# Reading a nanobody interface: replacements against a DUF2255 family protein

The target is a DUF2255 family protein from Actinomycetes.

Target sequence: MTPEELTLVCAAEELEIAARRWTPIWVVCVGAHPYVRSWYRRDTGWFAHVLKAGRAAVRVPGLQIDVTVEDIGALPAGLRSDIDAAYRTKYGRYGAGGVGPMVTDAAAATTLRLS

Starting nanobody, numbered sequentially along its chain: EVQLVESGGGLVQPGGSLRLSCAASGFTFSLYSMSWVRQAPGKGLEWIGRILALGSTFYNPSLKSLVTISRDNSKNTLYLQMNSLRAEDTATYYCARYPLIPGEGDENDPEYWGQGTTVTVSS

Co-folded model of the target and the binder:
């Protein structure tokens, strides 16, 4: 994805990812990469669909592109910490009950890198 | 108790415009993504669009030029502006609320729906 595309994706409040249909999900950026998570599920729904395909269409306001999906699973501790912090910064307005489930060990195990 | 109450439907002539409202209560409206969905008689549900808590919008591409979704968080109200109405826009229009955090479960569908308001486009 181009620097301009990355800027739009990283600035977006939410991403929609094409599984059986357009599914809204949270998105955060660390370095030059967007990251997404399901809550804790790997075997059903949008997560399983896009992981099986290895790619997906994504959209944000003003942009629709195809991306490669990489399951990065258990992350190096530094990257995991940066991704968790990005979720807390971007979505902390929902309180600990909102963002907390997304930064658990189970949620982190569902981390996908988009490129 | 979550309540969503649509209003503003009625009879309108082809080519006309109409603004629908959805009054929300029983939850912190400003935190939730909302959508408009319609159902023409004898047809399935057709998603119109979604508006996020901070005002970003996603639209059904086939309707994008005809509709505008907006919200007024100070009034707990969601709006649908429709222009250049045609007979095929005759439908019951629903507002709906998404889960607070998207992407939970299989598919992230709206979890609460209003009763609907009927729009009839006829000469």
């Amino acid at each position: 994805m181009t620097p301009e595309e990355l800027t739009l994706v990283c600035a977006a409040e939410e991403l929609e990812i094409a599984a059986r249909r357009w599914t809204p999900i949270w998105v955060v950026c660390v370095g030059a990469h967007p990251y997404v998570r399901s809550w804790y599920r790997r075997d059903t729904g949008w997560f399983a669909h896009v992981l099986k395909a290895g790619r997906a269409a994504v959209r944000v306001p003003g942009l629709q592109i195809d991306v490669t999906v990489e399951d990065i699973g258990a992350l190096p501790a530094g990257l995991r910490s940066d991704i968790d912090a990005a979720y807390r910064t971007k979505y902390g307005r929902y309180g600990a009950g909102g963002v907390g489930p997304m930064v658990t060990d189970a949620a982190a195990a569902t981390t996908l890198r988009l490129s | 108790e979550v309540q969503l109450v649509e209003s503003g439907g009625g009879l309108v002539q082809p080519g006309g415009s109409l603004r629908l409202s959805c009054a929300a209560s029983g939850f912190t409206f400003s935190l939730y993504s909302m959508s408009w969905v319609r159902q023409a008689p004898g047809k399935g549900l057709e998603w119109i669009g979604r508006i996020l808590a901070l005002g970003s919008t996603f639209y059904n591409p086939s309707l994008k030029s005809l509709v505008t979704i907006s919200r007024d968080n100070s009034k707990n109200t969601l709006y649908l502006q429709m222009n250049s109405l045609r007979a095929e826009d005759t439908a019951t229009y629903y507002c709906a609320r998404y889960p607070l955090i998207p992407g939970e479960g299989d598919e992230n569908d709206p979890e609460y729906w209003g009763q609907g308001t009927t729009v009839t486009v006829s000469s």

Every structure and binding outcome here comes from computation rather than experiment.

## L52G+L54R

Is L52G+L54R predicted to be a help, a hindrance, or neither for binding? A hindrance, so the starting design remains the running best.

In the binder's CDR2 loop, L52 rests against target E13 and E14, while L54 lies against target E13 and R93 and hydrogen-bonds to E13 through its backbone. The candidate has no reliable pose. Glycine may loosen the loop and arginine may repel R93, but their effects cannot be separated.

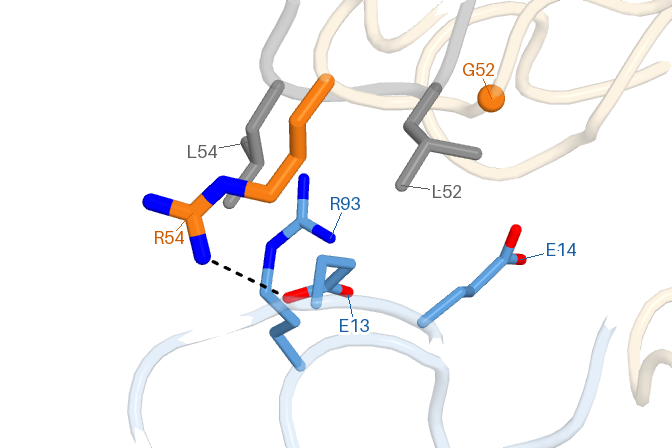
L52G+L54R beside target E13, E14 and R93, with old side chains in gray, new ones in orange and target residues in blue. The close-ups each come from a single predicted structure, whose polar contacts are dashed; some don't hold up in repeat predictions, and the text doesn't count them.

## R50Y

Which word fits the predicted binding of R50Y, stronger or weaker? Weaker, by a long way, and the candidate is dropped.

Binder R50, in CDR2, forms salt bridges with target E14 and E16 and leans on P24. Tyrosine cannot supply that positive charge, which may matter in this starting design, though the candidate's placement is too uncertain to tell.

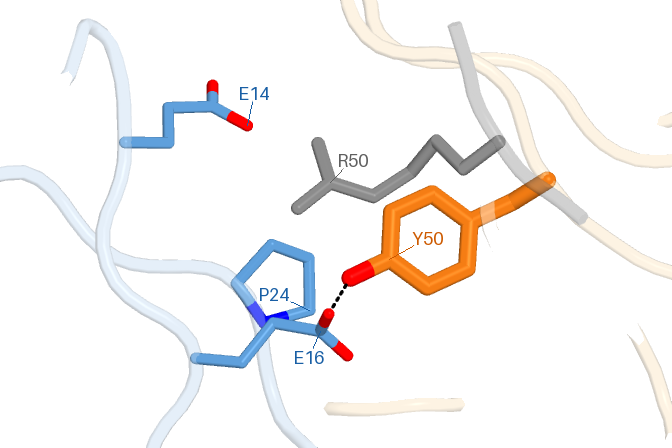
R50Y with target E14, E16 and P24.

## A53H+G105A

With A53H+G105A, would the binder be expected to hold the target more firmly? No, less firmly, so neither replacement stays.

Binder A53 only grazes target E13, R93 and Y94, whereas histidine presses against E13 and Y94 and hydrogen-bonds to R93 and Y94. In CDR3, position 105 trades faint contact with target G45 and W46 for faint contact with T23. Meanwhile, binder L54 loses its backbone bond to target E13, and binder I101 and D106 stop packing against target W39 and G45, respectively. These losses seem to outweigh the local gains.

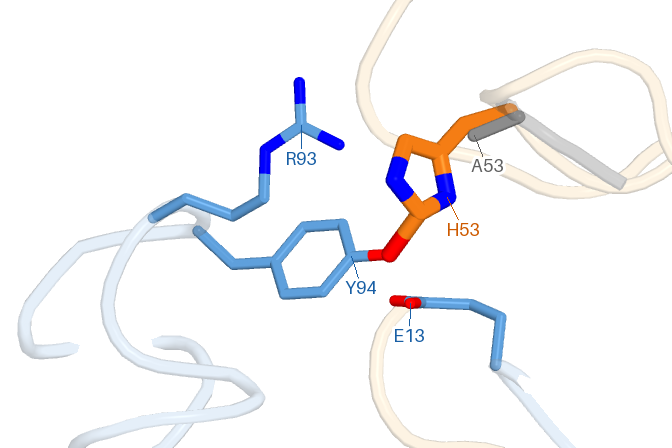
A53H with target E13, R93 and Y94.

## L52A

Is L52A predicted to improve on the running best? Yes, it is an improvement and is carried forward.

Alanine still meets target E13 and E14, as leucine does. Binder S56 gains a backbone hydrogen bond to E13, although binder P102 loses its contact with E14. A smaller side chain may let CDR2 settle more comfortably against these acidic residues.

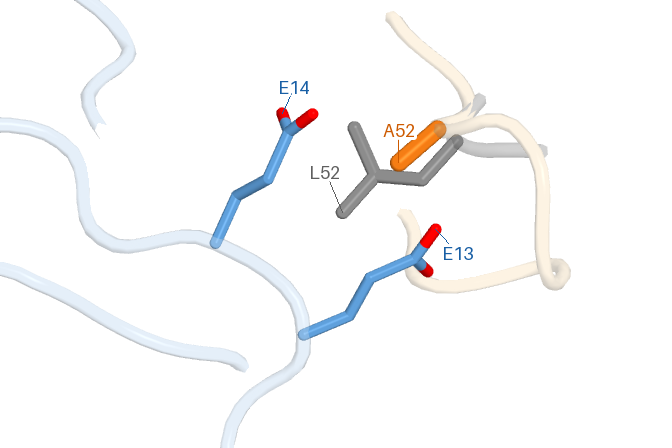
L52A next to target E13 and E14.

## L54R+N108D

What is your verdict on L54R+N108D: help, hindrance, or neither? A large hindrance to predicted binding, and the pair is set aside.

Arginine keeps binder L54's contacts with target E13 and R93, but brings a positive charge close to the positive R93. In CDR3, aspartate exchanges N108's packing against target P24 for a backbone hydrogen bond to target R21. Binder S30 and S56 also lose their backbone bonds to R93 and E13, respectively. Repulsion is a plausible cause, though N108D may share the blame.

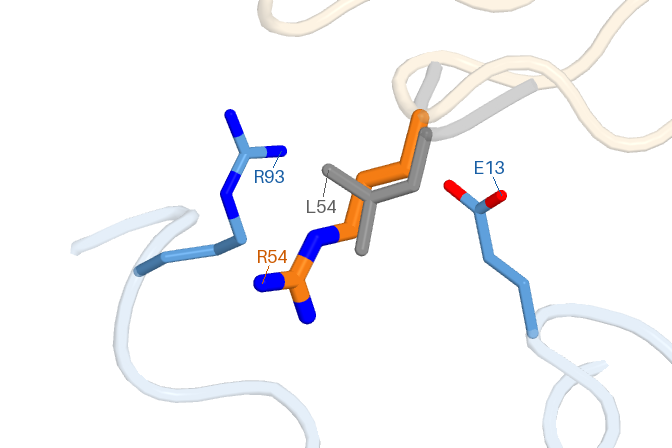
L54R next to target E13 and R93.

## S30T+S56K

Does S30T+S56K make modelled binding stronger or weaker? Much weaker, so both serines stay.

Binder S30, in CDR1, hydrogen-bonds through its backbone to target R93. Binder S56, in CDR2, bonds to target E13 through backbone and side chain alike. Lysine near a glutamate looks attractive, yet no dependable pose emerges. A long side chain may be a poor substitute for a short hydroxyl one, although S30T could also contribute.

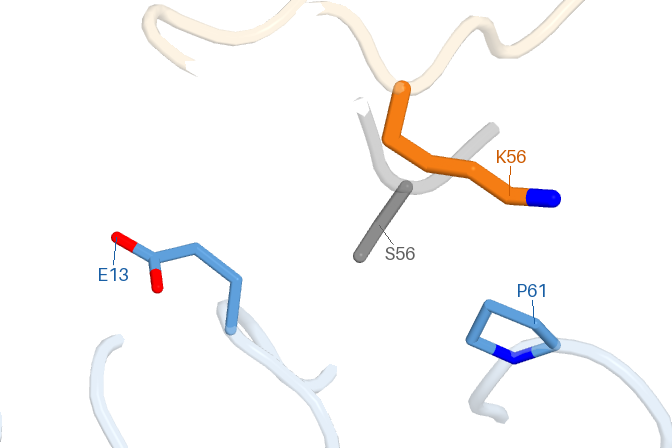
S56K with target E13 and P61.

## R50Y+E104Y

Would R50Y+E104Y give a firmer predicted hold on the target? Yes, a firmer one, and both replacements join L52A in the running best.

Binder Y50 gives up arginine's salt bridges with target E14 and E16, instead hydrogen-bonding to E14 and lying against E14 and P24. In CDR3, E104 contacts target W39, while Y104 also reaches Y40, putting a ring against an aromatic patch. Binder L31, P102 and E107 gain contacts with target R93, E14 and R21, respectively.

R50Y alone fares badly in the starting design, so its value appears to depend on its company: E104Y, L52A or both.

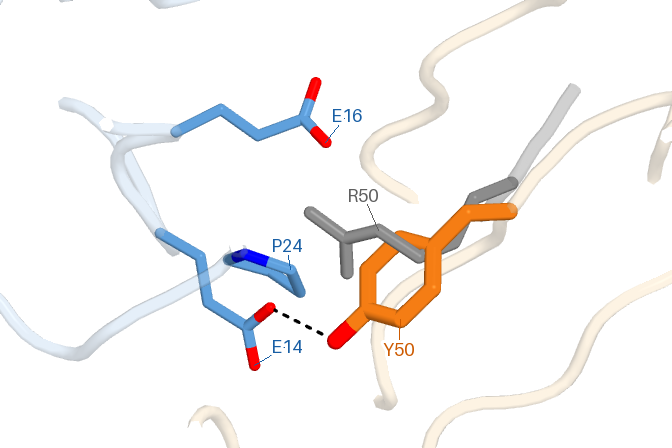
R50Y beside target E14, E16 and P24.

## G55T+G103D

Is G55T+G103D a predicted improvement on the running best? No, it is a long step backward and is discarded.

Both binder glycines work through their backbones: G55 in CDR2 hydrogen-bonds to target E13, and G103 in CDR3 to the backbone of target P24. The candidate cannot be placed reliably. Added side chains may crowd these close approaches or disfavor backbone shapes that glycine adopts easily.

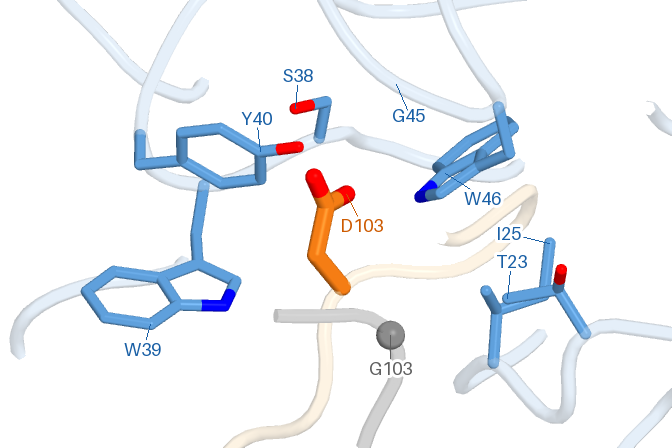
G103D, laid onto the earlier design's pose, among target T23, I25, W39, Y40 and W46.

## F58H+N108M

Would you call F58H+N108M a help, a hindrance, or neither? A severe hindrance in the prediction, leaving the running best unchanged.

Binder F58, in CDR2, lies across target E16, R59, V60 and P61, and binder N108 rests on target P24. The smaller, more polar histidine may cover its patch poorly, but without a trustworthy pose the contacts cannot say which replacement does the damage.

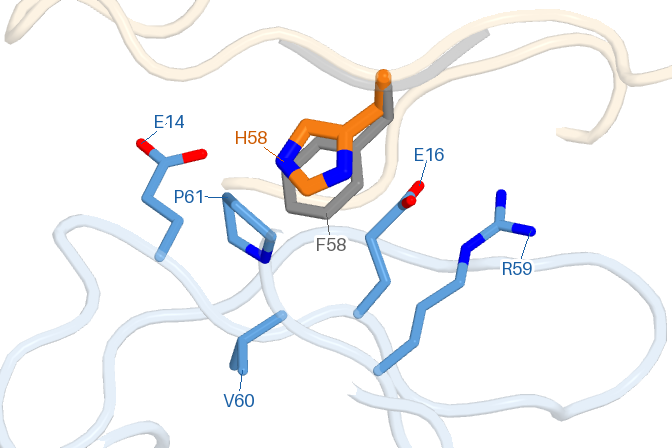
F58H, laid onto the earlier design's pose, near target E14, E16, R59, V60 and P61.

## Y50F

Stronger or weaker: which describes the computed binding of Y50F? Far weaker, so tyrosine stays.

This replacement removes only the hydroxyl of binder Y50, the group that hydrogen-bonds to target E14. The ring that meets target E14 and P24 is still present, yet the candidate finds no convincing pose. This suggests that position 50 needs to offer E14 a polar partner.

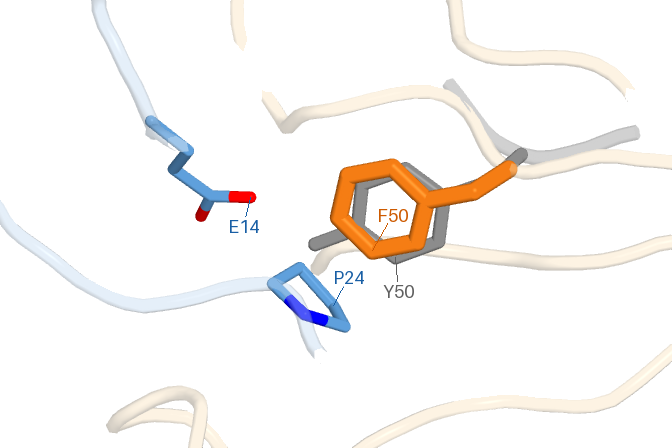
Y50F with target E14 and P24.

## L100F

With L100F, is the binder expected to grip more firmly? No, far less firmly, and leucine is kept.

Binder L100, in CDR3, sits against Y94 on a target helix. Phenylalanine is also hydrophobic, but the candidate's pose is uncertain. Perhaps a rigid ring does not fit where the smaller, branched leucine does.

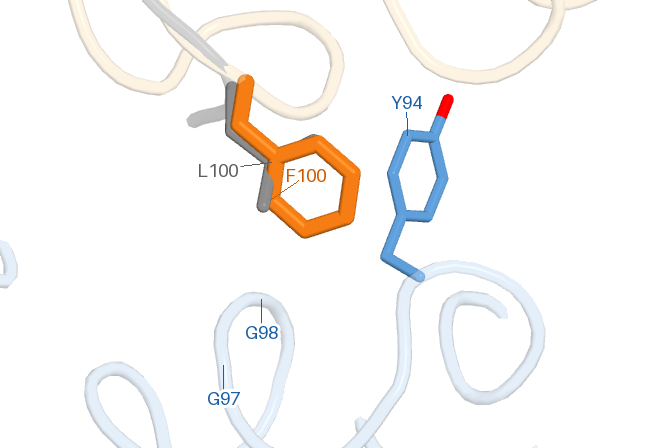
L100F, laid onto the earlier design's pose, near target Y94, G97 and G98.

## F58W

Does F58W improve on the running best in the prediction? Yes, and it is carried forward.

Binder W58 touches target E16, R59, V60 and P61, just as phenylalanine does, so the contacts alone do not explain the gain. The broader ring may cover the same surface more fully.

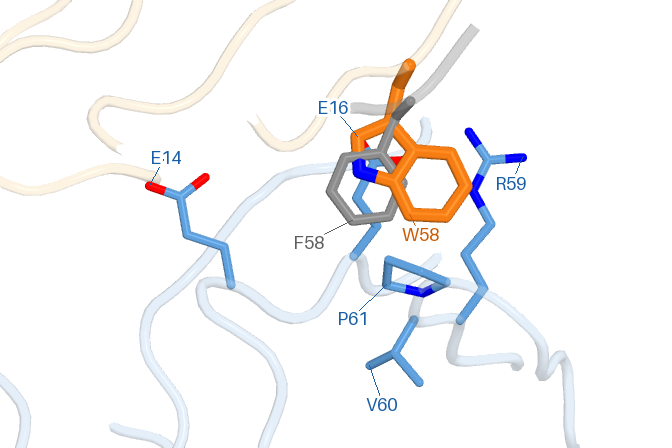
F58W with target E14, E16, R59, V60 and P61.

## L31Y+S56P

Should L31Y+S56P help predicted binding, hinder it, or do neither? It hinders it greatly and is dropped.

In CDR1, L31 rests on target R93 and Y94. Tyrosine keeps the Y94 contact and hydrogen-bonds to the backbone of R93. Proline at binder position 56 meets target P61 but, having neither a backbone NH nor a hydroxyl, loses serine's bonds to target E13. Binder A52 also parts from target E13 and E14, and binder S30 loses its bond to R93. Disruption around E13 is a likely cause, though neither replacement is tested alone.

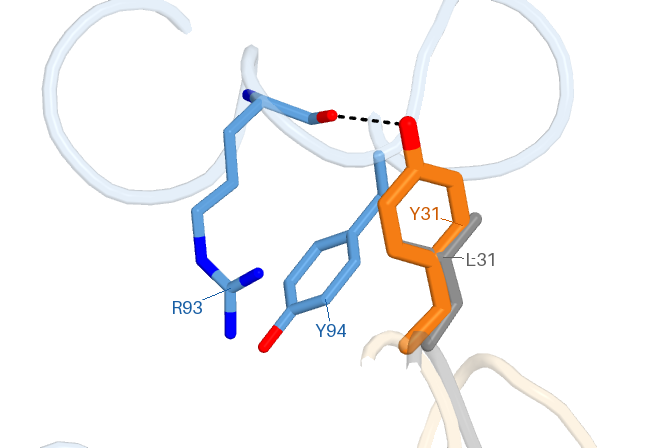
L31Y beside target R93 and Y94.

## Y104L+E107P

Is the modelled binding of Y104L+E107P stronger or weaker? Much weaker, so the running best stands.

Leucine at binder position 104 keeps contact with target W39 but no longer reaches Y40. Proline removes binder E107's salt bridge to target R20 and only brushes R21, W22 and T23. Binder A53 and N108 also slip off target Y94 and P24, respectively. Lost aromatic contact and lost charge pairing may both count.

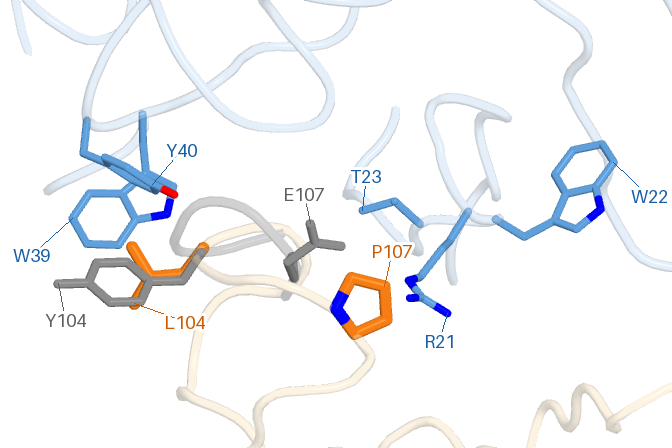
Y104L+E107P, with the old binder laid onto the new pose, near target R21, W22, T23, W39 and Y40.

## S56T+P99Y

Would the binder be predicted to hold on more firmly with S56T+P99Y? Yes, more firmly, and the pair enters the running best.

Binder T56 preserves serine's hydrogen bonds to target E13 and adds contact with P61, plausibly through its extra methyl group. In CDR3, P99 has no consistent partner, whereas Y99 lies against target W39. Binder G105 gains a backbone bond to target Y40 and binder N108 reaches target T23, while binder A52 loses target E14. Either replacement, or both, could supply the benefit.

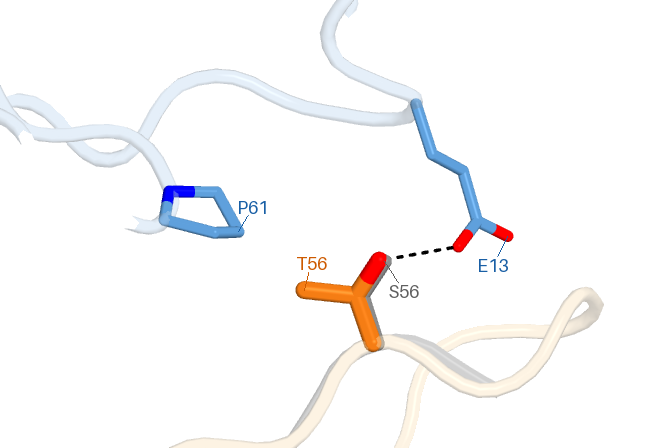
S56T with target E13 and P61.

## Y50R+W58F

Is Y50R+W58F expected to be an improvement on the running best? No, it is a large step backward and is not kept.

Both replacements restore starting residues. Binder R50 swaps tyrosine's hydrogen bond for salt bridges with target E14 and E16, still touching P24. Binder F58 keeps E16 but loses target R59, V60 and P61. Although binder D106 and E107 gain contacts, binder Y99 and N108 lose target W39 and T23, respectively. The salt bridges apparently cannot make up for the lost packing.

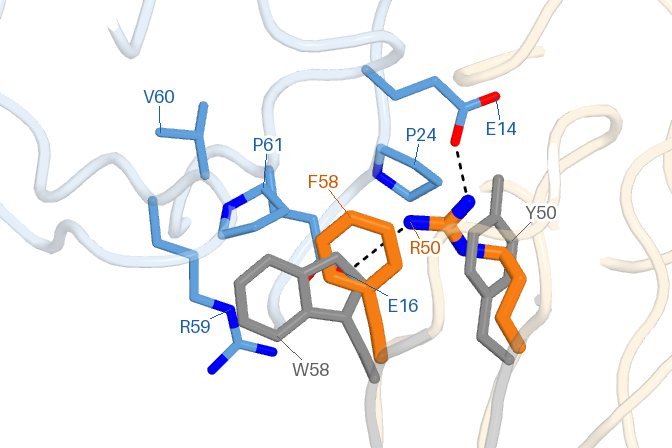
Y50R+W58F among target E14, E16, P24, R59, V60 and P61.

## W58F

Is W58F alone a help, a hindrance, or neither for predicted binding? A hindrance, so tryptophan remains.

Binder F58 again keeps target E16 while losing R59, V60 and P61. New contacts from binder Y50 and A52 to target E14, and from binder T56 to target E13, do not appear to compensate. The setback is smaller than with Y50R+W58F, suggesting that Y50R carries its own cost in this background.

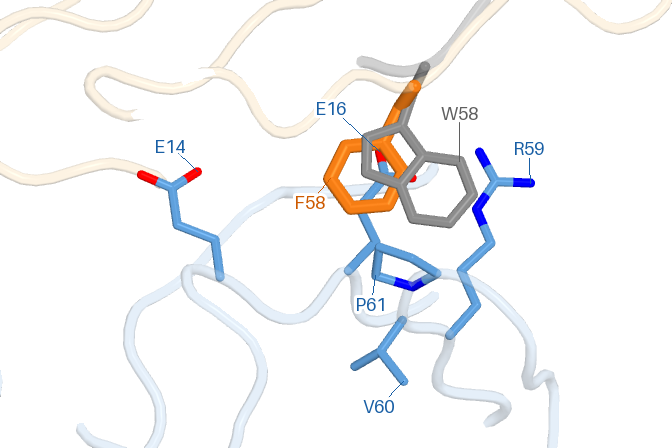
W58F with target E14, E16, R59, V60 and P61.

## Y50R+L100W

Which would you pick for Y50R+L100W, stronger or weaker predicted binding? Far weaker, and neither replacement is adopted.

Binder R50 again replaces tyrosine's hydrogen bond with salt bridges to target E14 and E16. Binder L100 touches target Y94 and G98, but tryptophan retains only G98. Binder S30, A52 and A53 lose contacts with target R93, E13 and Y94, respectively. Excess bulk at position 100 would fit the L100F result, though Y50R probably contributes too.

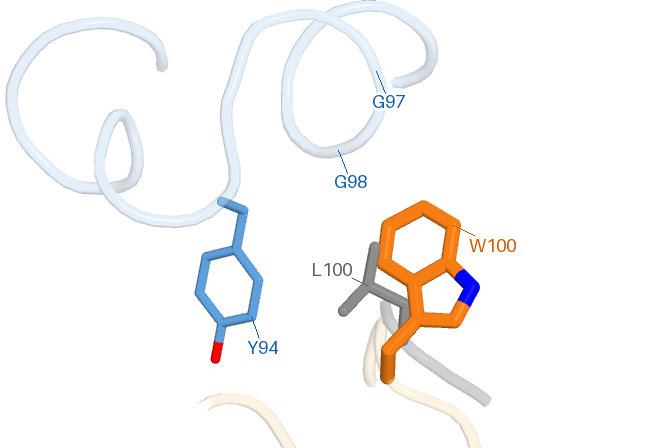
L100W beside target Y94, G97 and G98.

## Y50E+G103F

Would Y50E+G103F make the modelled hold firmer? No, much less firm, and the running best is unchanged.

Binder Y50 hydrogen-bonds to target E14 and rests on P24, while the backbone of binder G103 bonds to target P24 and W46. With no credible pose for the candidate, the reasons are inferred: glutamate may repel target E14 and E16, and phenylalanine may not fit where glycine sits.

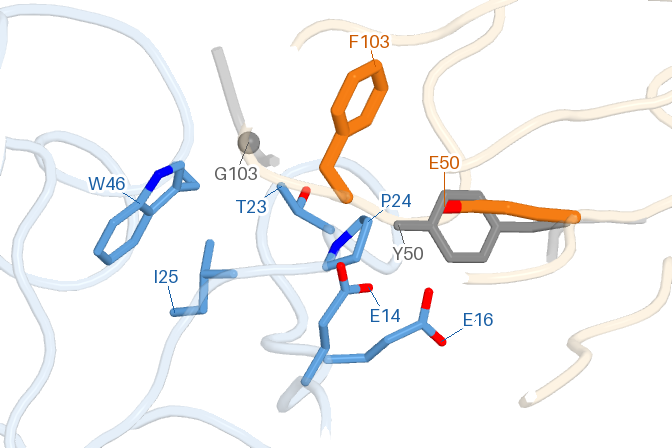
Y50E+G103F, laid onto the earlier design's pose, near target E14, E16, T23, P24, I25 and W46.

## R50Y+L52A+S56T+F58W+P99Y+E104Y

The best design overall combines these replacements. It is predicted to bind far better than the starting nanobody, and its interface is modelled with confidence.

Final sequence: EVQLVESGGGLVQPGGSLRLSCAASGFTFSLYSMSWVRQAPGKGLEWIGYIAALGTTWYNPSLKSLVTISRDNSKNTLYLQMNSLRAEDTATYYCARYYLIPGYGDENDPEYWGQGTTVTVSS

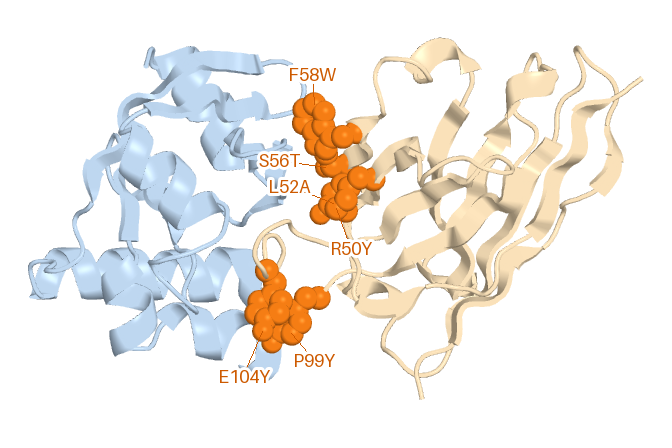
The whole final complex, with the target in pale blue, the binder in pale orange and the side chains that differ from the start as orange spheres.

## What this target wants from a binder

In CDR2, the predictions favor a close fit around target E13 and E14. Binder A53, L54 and T56 hydrogen-bond to E13 through their backbones, with a small alanine preferred at 52 and a short hydroxyl side chain at 56. Position 50 favors a hydrogen-bond donor for E14: arginine in the starting design, tyrosine in the later ones. At 58, tryptophan's broad ring does best against target E16, R59, V60 and P61.

In CDR3, they favor leucine at 100 against target Y94 and G98, and glycine at 103 against the backbone of target P24. Tyrosines at 99 and 104 meet the target's W39 and Y40 patch, although each arrives with another replacement. Binder I101 and P102, never varied, provide hydrophobic contact around target W26, while acidic binder E107 and D109 pair with target R20 and R21. In CDR1, S30 and L31 meet the target helix at R93 and Y94.

The predictions argue against phenylalanine at binder positions 50 and 100, and against shrinking W58. Less certainly, because the evidence comes from paired replacements, they disfavor arginine near target R93, glutamate near target E14, lysine or proline at binder position 56, proline at 107, and side chains in place of the contacting glycines. They reward a new contact mainly when the surrounding hydrogen bonds and packing largely survive.